The target is a Roadblock/LAMTOR2 domain-containing protein from Nitrososphaerota.

Target sequence: MSSQISLTSVSHACDTLLANQSIRSICIIDPLGNLIFEKNQKNKIFPLTDKNSQSLFIQSVLDVALKKDFDEQIGLLKYNVSYRDKMNFITIPIFGFVVLISVDPHENCELIANTAIKIYEIIFKNFSHSDS

Starting nanobody binder: QVQLVESGGGVVQPGRSLRLSCAASGFEFKLHEMGWYRQAPGKQRELVASIFIDDGSTNYADSVKGRFTISRDNSKNTMYLQMNSLKPEDTAVYYCAKNYIENGELRPRSWGQGTQVTVSS

Co-folded model of the target and the binder:
Amino acid sequence: MSSQISLTSVSHACDTLLANQSIRSICIIDPLGNLIFEKNQKNKIFPLTDKNSQSLFIQSVLDVALKKDFDEQIGLLKYNVSYRDKMNFITIPIFGFVVLISVDPHENCELIANTAIKIYEIIFKNFSHSDS
Amino acid sequence: QVQLVESGGGVVQPGRSLRLSCAASGFEFKLHEMGWYRQAPGKQRELVASIFIDDGSTNYADSVKGRFTISRDNSKNTMYLQMNSLKPEDTAVYYCAKNYIENGELRPRSWGQGTQVTVSS
């Protein structure tokens, strides 16, 4: 039995995560790399244009897809972190979606990732692209 | 890449009907908010109708309520706009858009090339 995505629940989860001032933005991306939902930290600037952001979203989905090739041998991918000089990205595959979180540099991305996984697994549990 | 291709436009007399179609590809159609916009000569592009993924609820501009019906068929990756009781003021280029939610607001992110609708006596 599948259900529709609750945009209210997604928005509430984003607000919960954005209480952490180190998080700059949270994007929900469909299995083909297209942006569904975005919420930004108050008074912080996401530094990419819409064109470059679209490229990043596609690359994030492809990176997750390539890494899933090894699930049988070494288990399921929980998340990736790209540590960069100006911004970190946490990429979380959840039920065929990708949650992409941008974070200030020098922050504990593991704690942020694990918190986000707990919240978003509940939201997306009954709505999975891979089940259809 | 996202592709949105509108069809069904044409020249019609007032009071007649047209049905517009938007064939979509390059994204997971059922997961995205969709909308119809229009732009009359010398005017800004305006939202005509939108259809939401949560419960399939719809929203219409006041000028088209009761005359236009937006719908979608997720199995065919196609959105429709049924336009009844057409008036000369409905003359415009009609655009299909893929939307997303940004900070609680509906925002167009991708556009089709548009289809001309002309209503003239």

Structures and rankings alike come from computational prediction, not from laboratory measurement.

## Mutant 1

Q: How does the binder fare with glutamine in place of Lys98, methionine in place of Tyr100 and tyrosine in place of Ile101?

A: It ranks lower, so the start remains the running best. There, Tyr100 rests against target Leu35 and Ile36, and Ile101 pairs its backbone with target Ile36 and Glu38. The mutant cannot be placed reliably, leaving the cause open.

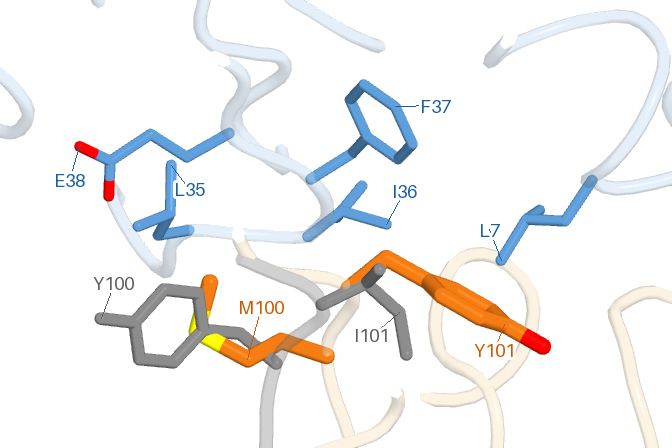
Methionine in place of Tyr100 and tyrosine in place of Ile101 near target Leu35 to Glu38, with old side chains gray, new ones orange and target residues blue. Each close-up shows one of several predicted models, with close polar atoms joined by dashes; the description keeps to bonds found in a majority of the models.

## Mutant 2

Q: What about isoleucine in place of Leu31 and valine in place of Ile101?

A: The mutant ranks lower. Leu31 sits among target Ile5, Ile36, Phe97 and Phe127, and Ile101 against target Phe37. Both replacements are hydrophobic, so shape may matter, but the new pose is uncertain.

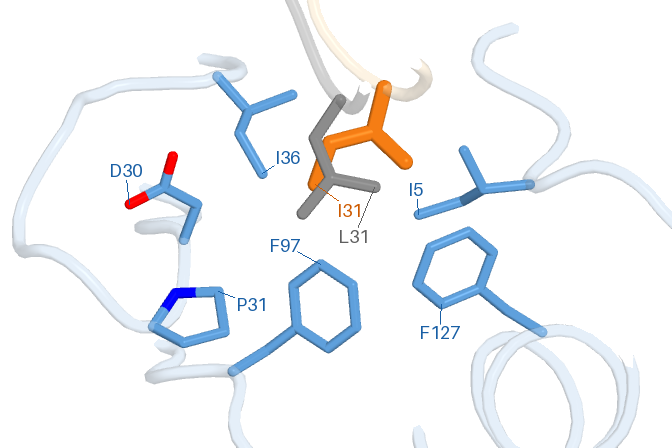
Isoleucine in place of Leu31, near target Ile36, Phe97 and Phe127.

## Mutant 3

Q: What follows from glutamine in place of Asp54 and serine in place of Glu102?

A: This ranks higher and becomes the running best. Gln54 loses aspartate's hydrogen bond to the target Leu7 backbone. Ser102 hydrogen-bonds to target Glu38, where glutamate puts two negative charges together. Relieving that repulsion plausibly helps, though neither replacement is tested alone.

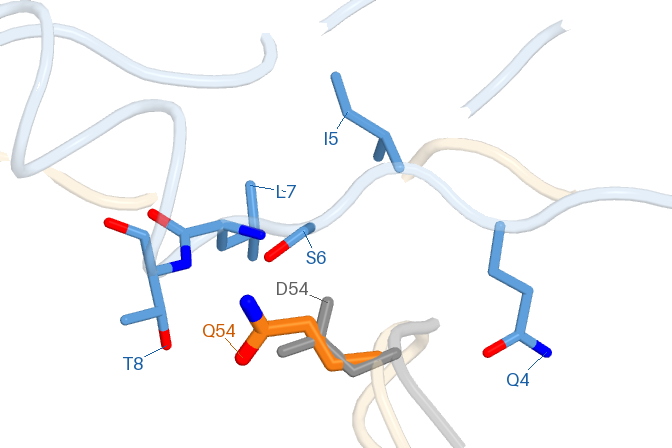
Glutamine in place of Asp54, near target Gln4 to Thr8.

## Mutant 4

Q: How do leucine in place of Gln54, asparagine in place of Asp55 and lysine in place of Tyr100 fare?

A: They rank far lower, with no dependable pose. Gln54 and Asp55 only graze the target, whereas Tyr100 lies against target Leu35, Ile36 and Glu38. Lysine may suit that partly hydrophobic surface poorly, but its effect is not isolated.

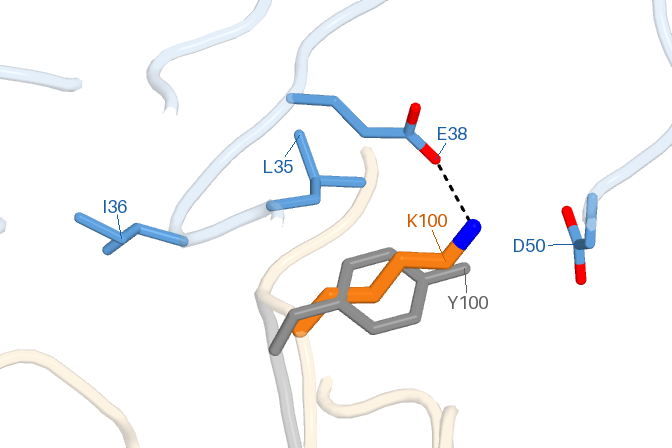
Lysine in place of Tyr100, near target Leu35, Ile36 and Glu38.

## Mutant 5

Q: What happens with valine in place of Glu33 and glycine in place of Gln54?

A: The pair ranks higher and is carried forward. Both positions touch the target only lightly, before and after. Binder Asp55 gains packing against target Gln4, while binder His32 loses a hydrogen bond to the target Leu35 backbone. These contacts do not clearly explain the gain.

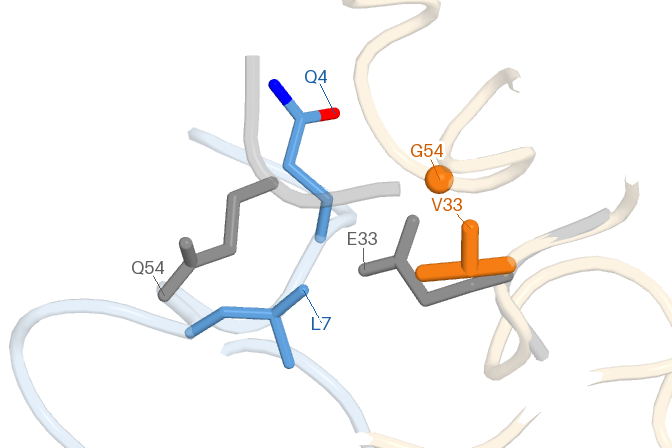
Glycine in place of Gln54 and valine in place of Glu33 near target Gln4 and Leu7, with the old binder overlaid on the new pose.

## Mutant 6

Q: What about threonine in place of Ile101 and aspartate in place of Asn103?

A: The result ranks lower. Backbone pairing survives and Asp103 adds contacts with target Asn40, so the contacts leave the drop unexplained.

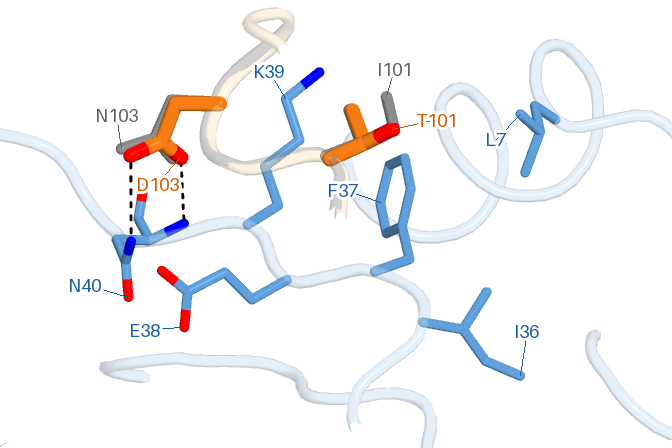
Threonine in place of Ile101 and aspartate in place of Asn103, near target Phe37 and Asn40.

## Mutant 7

Q: How do glutamine in place of Gly54, valine in place of Tyr100 and histidine in place of Arg109 fare?

A: They rank higher, giving a new running best. Unlike glycine, Gln54 hydrogen-bonds with target Gln4 and Ile5 and reaches target Phe127. Val100 keeps only the packing against target Leu35, and position 109 stays peripheral. Binder Lys98 gains a hydrogen bond to the target Leu35 backbone, and binder Arg107 a salt bridge to target Glu38. Smaller side chains may let these neighbours settle, but credit belongs to the set.

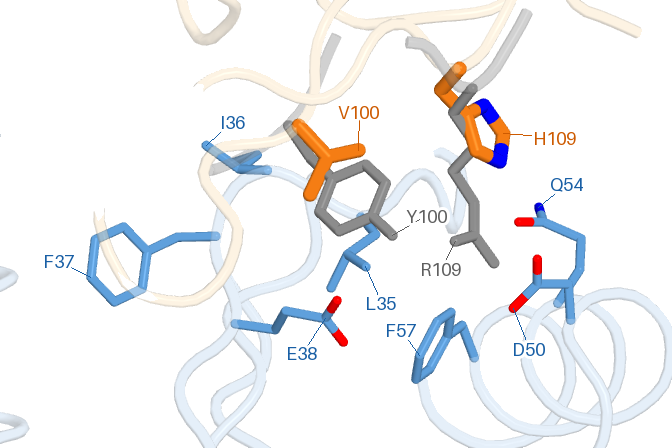
Valine in place of Tyr100 and histidine in place of Arg109, near target Leu35, Glu38 and Asp50.

## Mutant 8

Q: What follows from arginine in place of Leu31 and asparagine in place of Arg107?

A: This ranks lower. Arg31 hydrogen-bonds to target Ser3 but loses leucine's packing against target Asp30, Ile36 and Phe127, while Asn107 gives up the salt bridge. Either loss could matter.

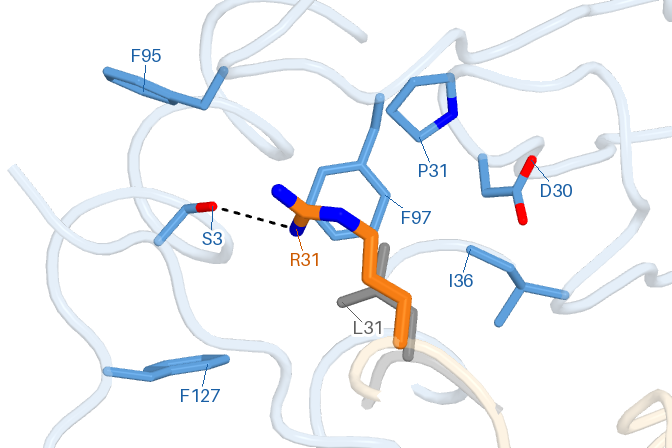
Arginine in place of Leu31, near target Ser3 and Phe97.

## Mutant 9

Q: What about glycine in place of Gln54 and glutamine in place of Ile101?

A: The mutant ranks lower. Gly54 drops the hydrogen bonds to target Gln4 and Ile5. Gln101 keeps the backbone pairing but loses packing against target Leu7. Both may contribute.

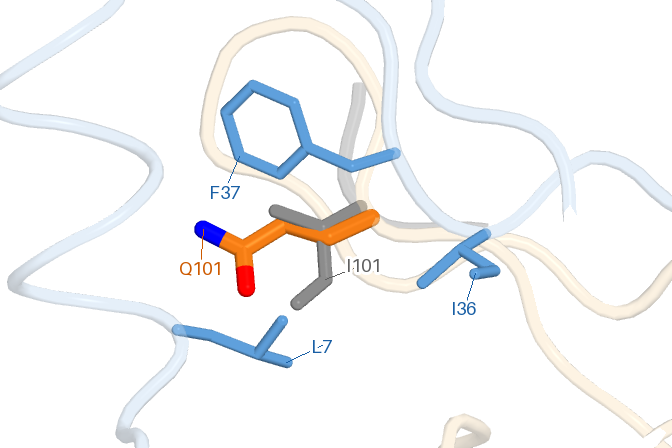
Glutamine in place of Ile101, near target Leu7 and Phe37.

## Mutant 10

Q: How do tryptophan in place of Gln54, alanine in place of Val100 and tyrosine in place of Ile101 fare?

A: Together they rank lower. Ala100 and Tyr101 preserve the old contacts, and Trp54 lies against target Ile5, Phe127 and Ser130. Hydrogen bonds from binder positions 54 and 98 vanish, however, and the added packing apparently cannot compensate.

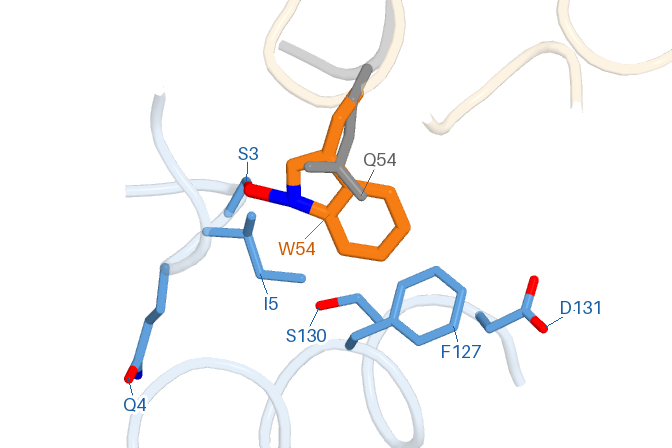
Tryptophan in place of Gln54, near target Ile5, Phe127 and Ser130.

## Mutant 11

Q: What happens with phenylalanine in place of Leu31 and tyrosine in place of Val100?

A: The rank is about the same, and the running best stays. Phe31 occupies much of leucine's patch, and Tyr100 adds target Ile36 and Glu38. Lost polar contacts from binder Gln54, Lys98 and Arg107 may offset the gains.

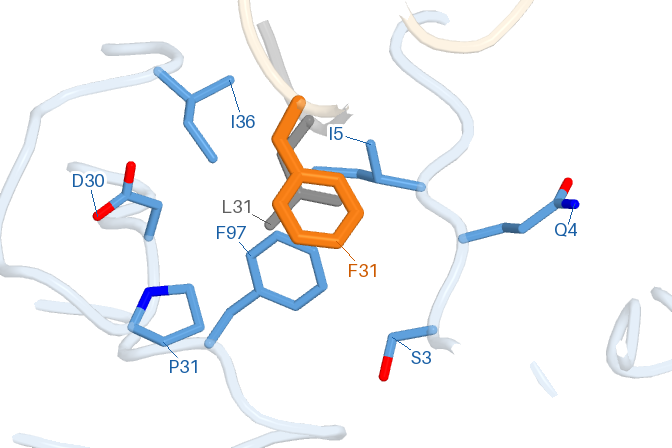
Phenylalanine in place of Leu31, near target Ile5, Ile36 and Phe97.

## Mutant 12

Q: What about phenylalanine in place of Leu31, leucine in place of Phe52 and lysine in place of Ser102?

A: This combination ranks lower. Phe31 still meets target Phe97 and Phe127, but Leu52 loses target Ile5 and Leu7. Target Glu38 loses both its hydrogen bond from position 102 and its salt bridge, perhaps because Lys102 repels binder Arg107.

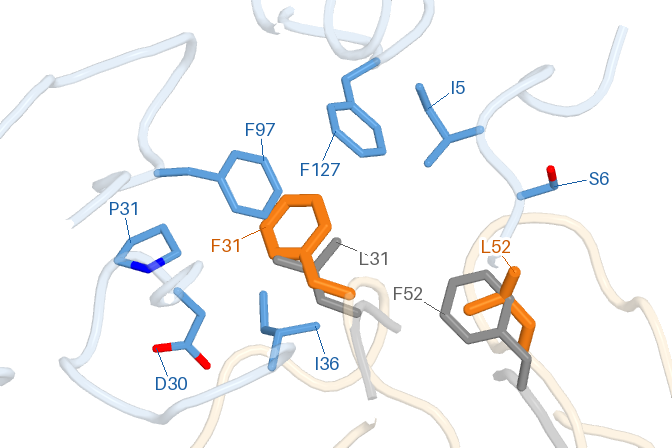
Phenylalanine in place of Leu31 and leucine in place of Phe52, near target Ile5 and Phe97.

## Mutant 13

Q: How do tryptophan in place of Phe52 and glutamine in place of Asn103 fare?

A: They rank about level and are not kept. Trp52 retains packing against target Leu7 and gains a hydrogen bond to the target Ile5 backbone as binder Gln54 loses one. Gln103 preserves asparagine's bonds, so the trade looks even.

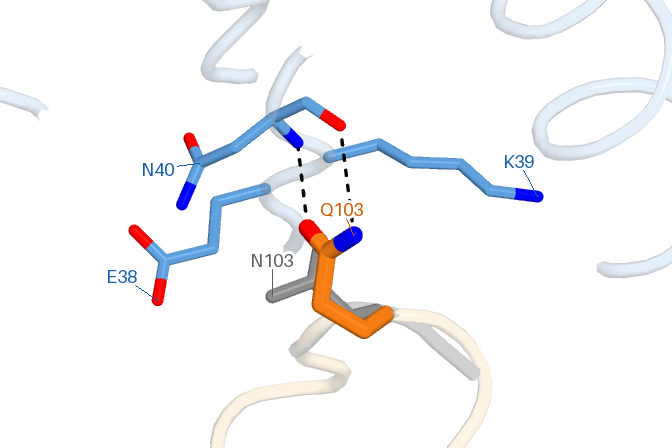
Glutamine in place of Asn103, near target Glu38 to Asn40.

## Mutant 14

Q: What follows from isoleucine in place of Phe27 and aspartate in place of Leu31?

A: The pair ranks lower. Ile27 only brushes target Asn34, where phenylalanine packs. Asp31 sheds most of leucine's packing and brings negative charge near target Asp30, which also loses its contacts with binder Glu28. Repulsion probably contributes.

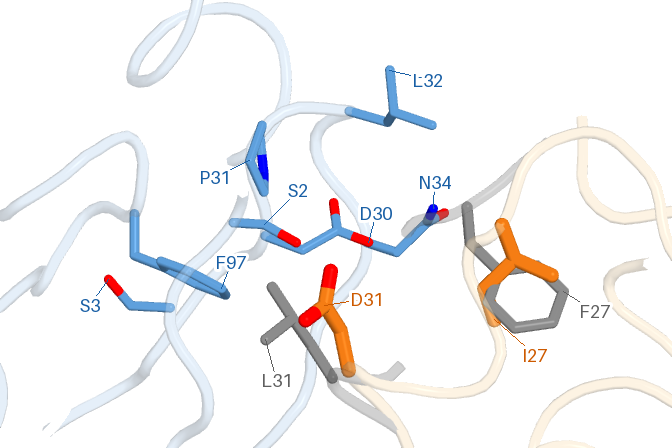
Aspartate in place of Leu31 and isoleucine in place of Phe27, near target Asp30 and Asn34.

## Mutant 15

Q: What about phenylalanine in place of Leu31 and glycine in place of Asn103?

A: The rank is essentially unchanged, so the running best stands. Phe31 again fits the hydrophobic patch. Gly103 loses the bond to target Asn40 but keeps backbone pairing with target Glu38, suggesting this side chain matters little.

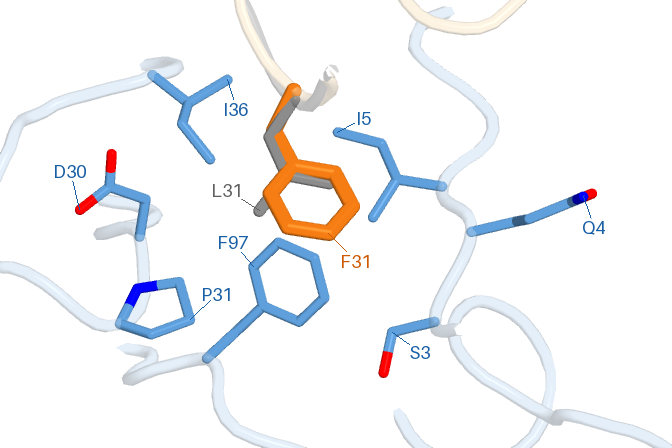
Phenylalanine in place of Leu31, near target Pro31, Ile36 and Phe97.

## Mutant 16

Q: How do leucine in place of Val100 and lysine in place of Ser102 fare?

A: They rank lower. Leu100 meets target Leu35 as valine does. Lys102 touches target Glu38 without serine's hydrogen bond, and binder Arg107 again loses its salt bridge. An opposite charge nearby evidently guarantees no gain.

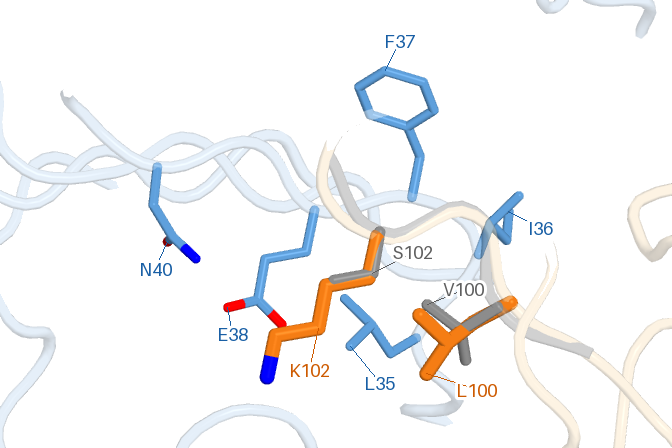
Leucine in place of Val100 and lysine in place of Ser102, near target Leu35 and Glu38.

## Mutant 17

Q: What happens with methionine in place of His32 and asparagine in place of His109?

A: The mutant ranks far lower. His32 hydrogen-bonds to target Asp30 and nestles against target Asn34 and Ile36, all of which methionine merely skims. His109 has little contact to lose, so position 32 is the likelier cause, though not isolated.

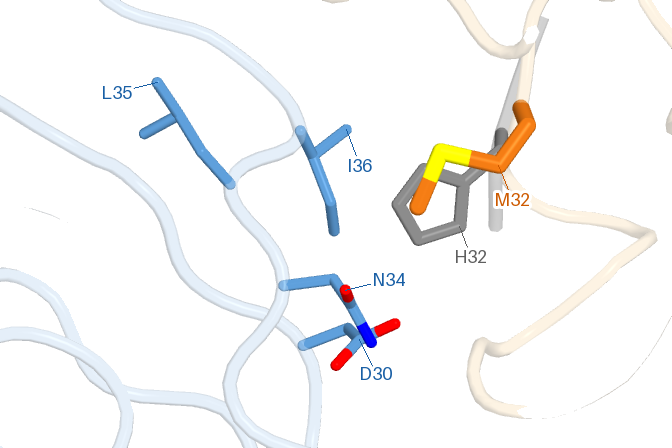
Methionine in place of His32, near target Asp30, Asn34 and Ile36.

## Mutant 18

Q: What about histidine in place of both Phe27 and Arg107?

A: This ranks lower. His27 keeps the packing against target Asn34, but the shorter, mostly neutral His107 loses the salt bridge to target Glu38, a plausible cause.

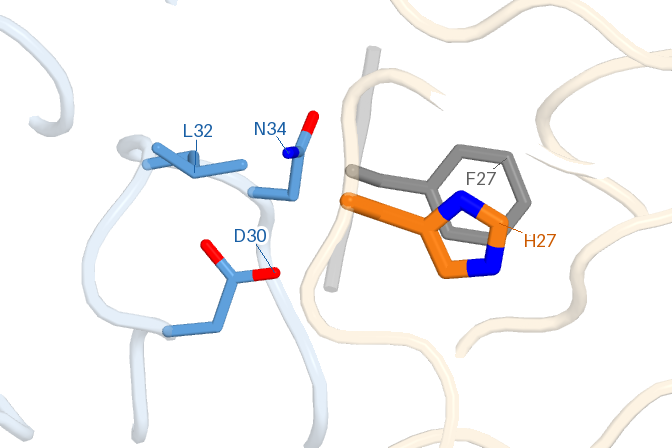
Histidine in place of Phe27, near target Asn34.

## What the target wants

Mutant 7 is the overall best and ranks far higher than the start, carrying Val33, Gln54, Val100, Ser102 and His109.

Final sequence: QVQLVESGGGVVQPGRSLRLSCAASGFEFKLHVMGWYRQAPGKQRELVASIFIQDGSTNYADSVKGRFTISRDNSKNTMYLQMNSLKPEDTAVYYCAKNVISNGELRPHSWGQGTQVTVSS

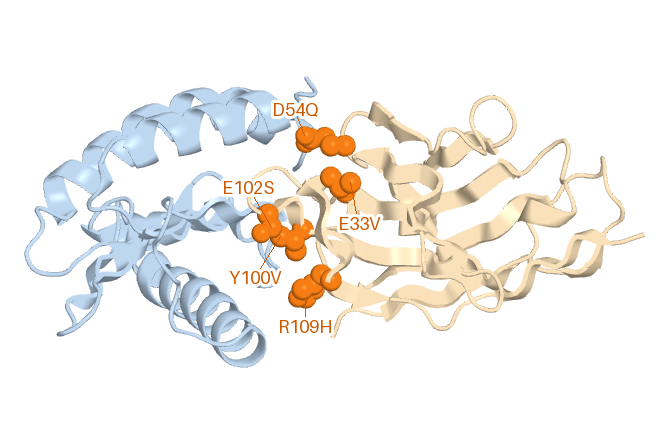
The final complex, with target pale blue, binder pale orange and side chains that differ from the start as orange spheres.

The predictions favor a binder whose backbone at 101 and 103 pairs with the target strand at Ile36 and Glu38. Around that pairing, they favor isoleucine at 101, a hydrophobic residue such as valine at 100 against target Leu35, and serine at 102 with arginine at 107 to engage target Glu38.

Elsewhere, they favor leucine or phenylalanine at 31 for the hydrophobic patch around target Phe97, histidine at 32 to bond with target Asp30, and phenylalanine at 27 against target Asn34. An aromatic residue at 52 and, in the final setting, glutamine at 54 suit the target's N-terminal segment.

Lower-ranked mutants suggest avoiding charge at 31, methionine at 32, lysine at 100, polar residues at 101, and glutamate or lysine at 102. Because every mutant combines replacements, these single-position preferences remain inferences.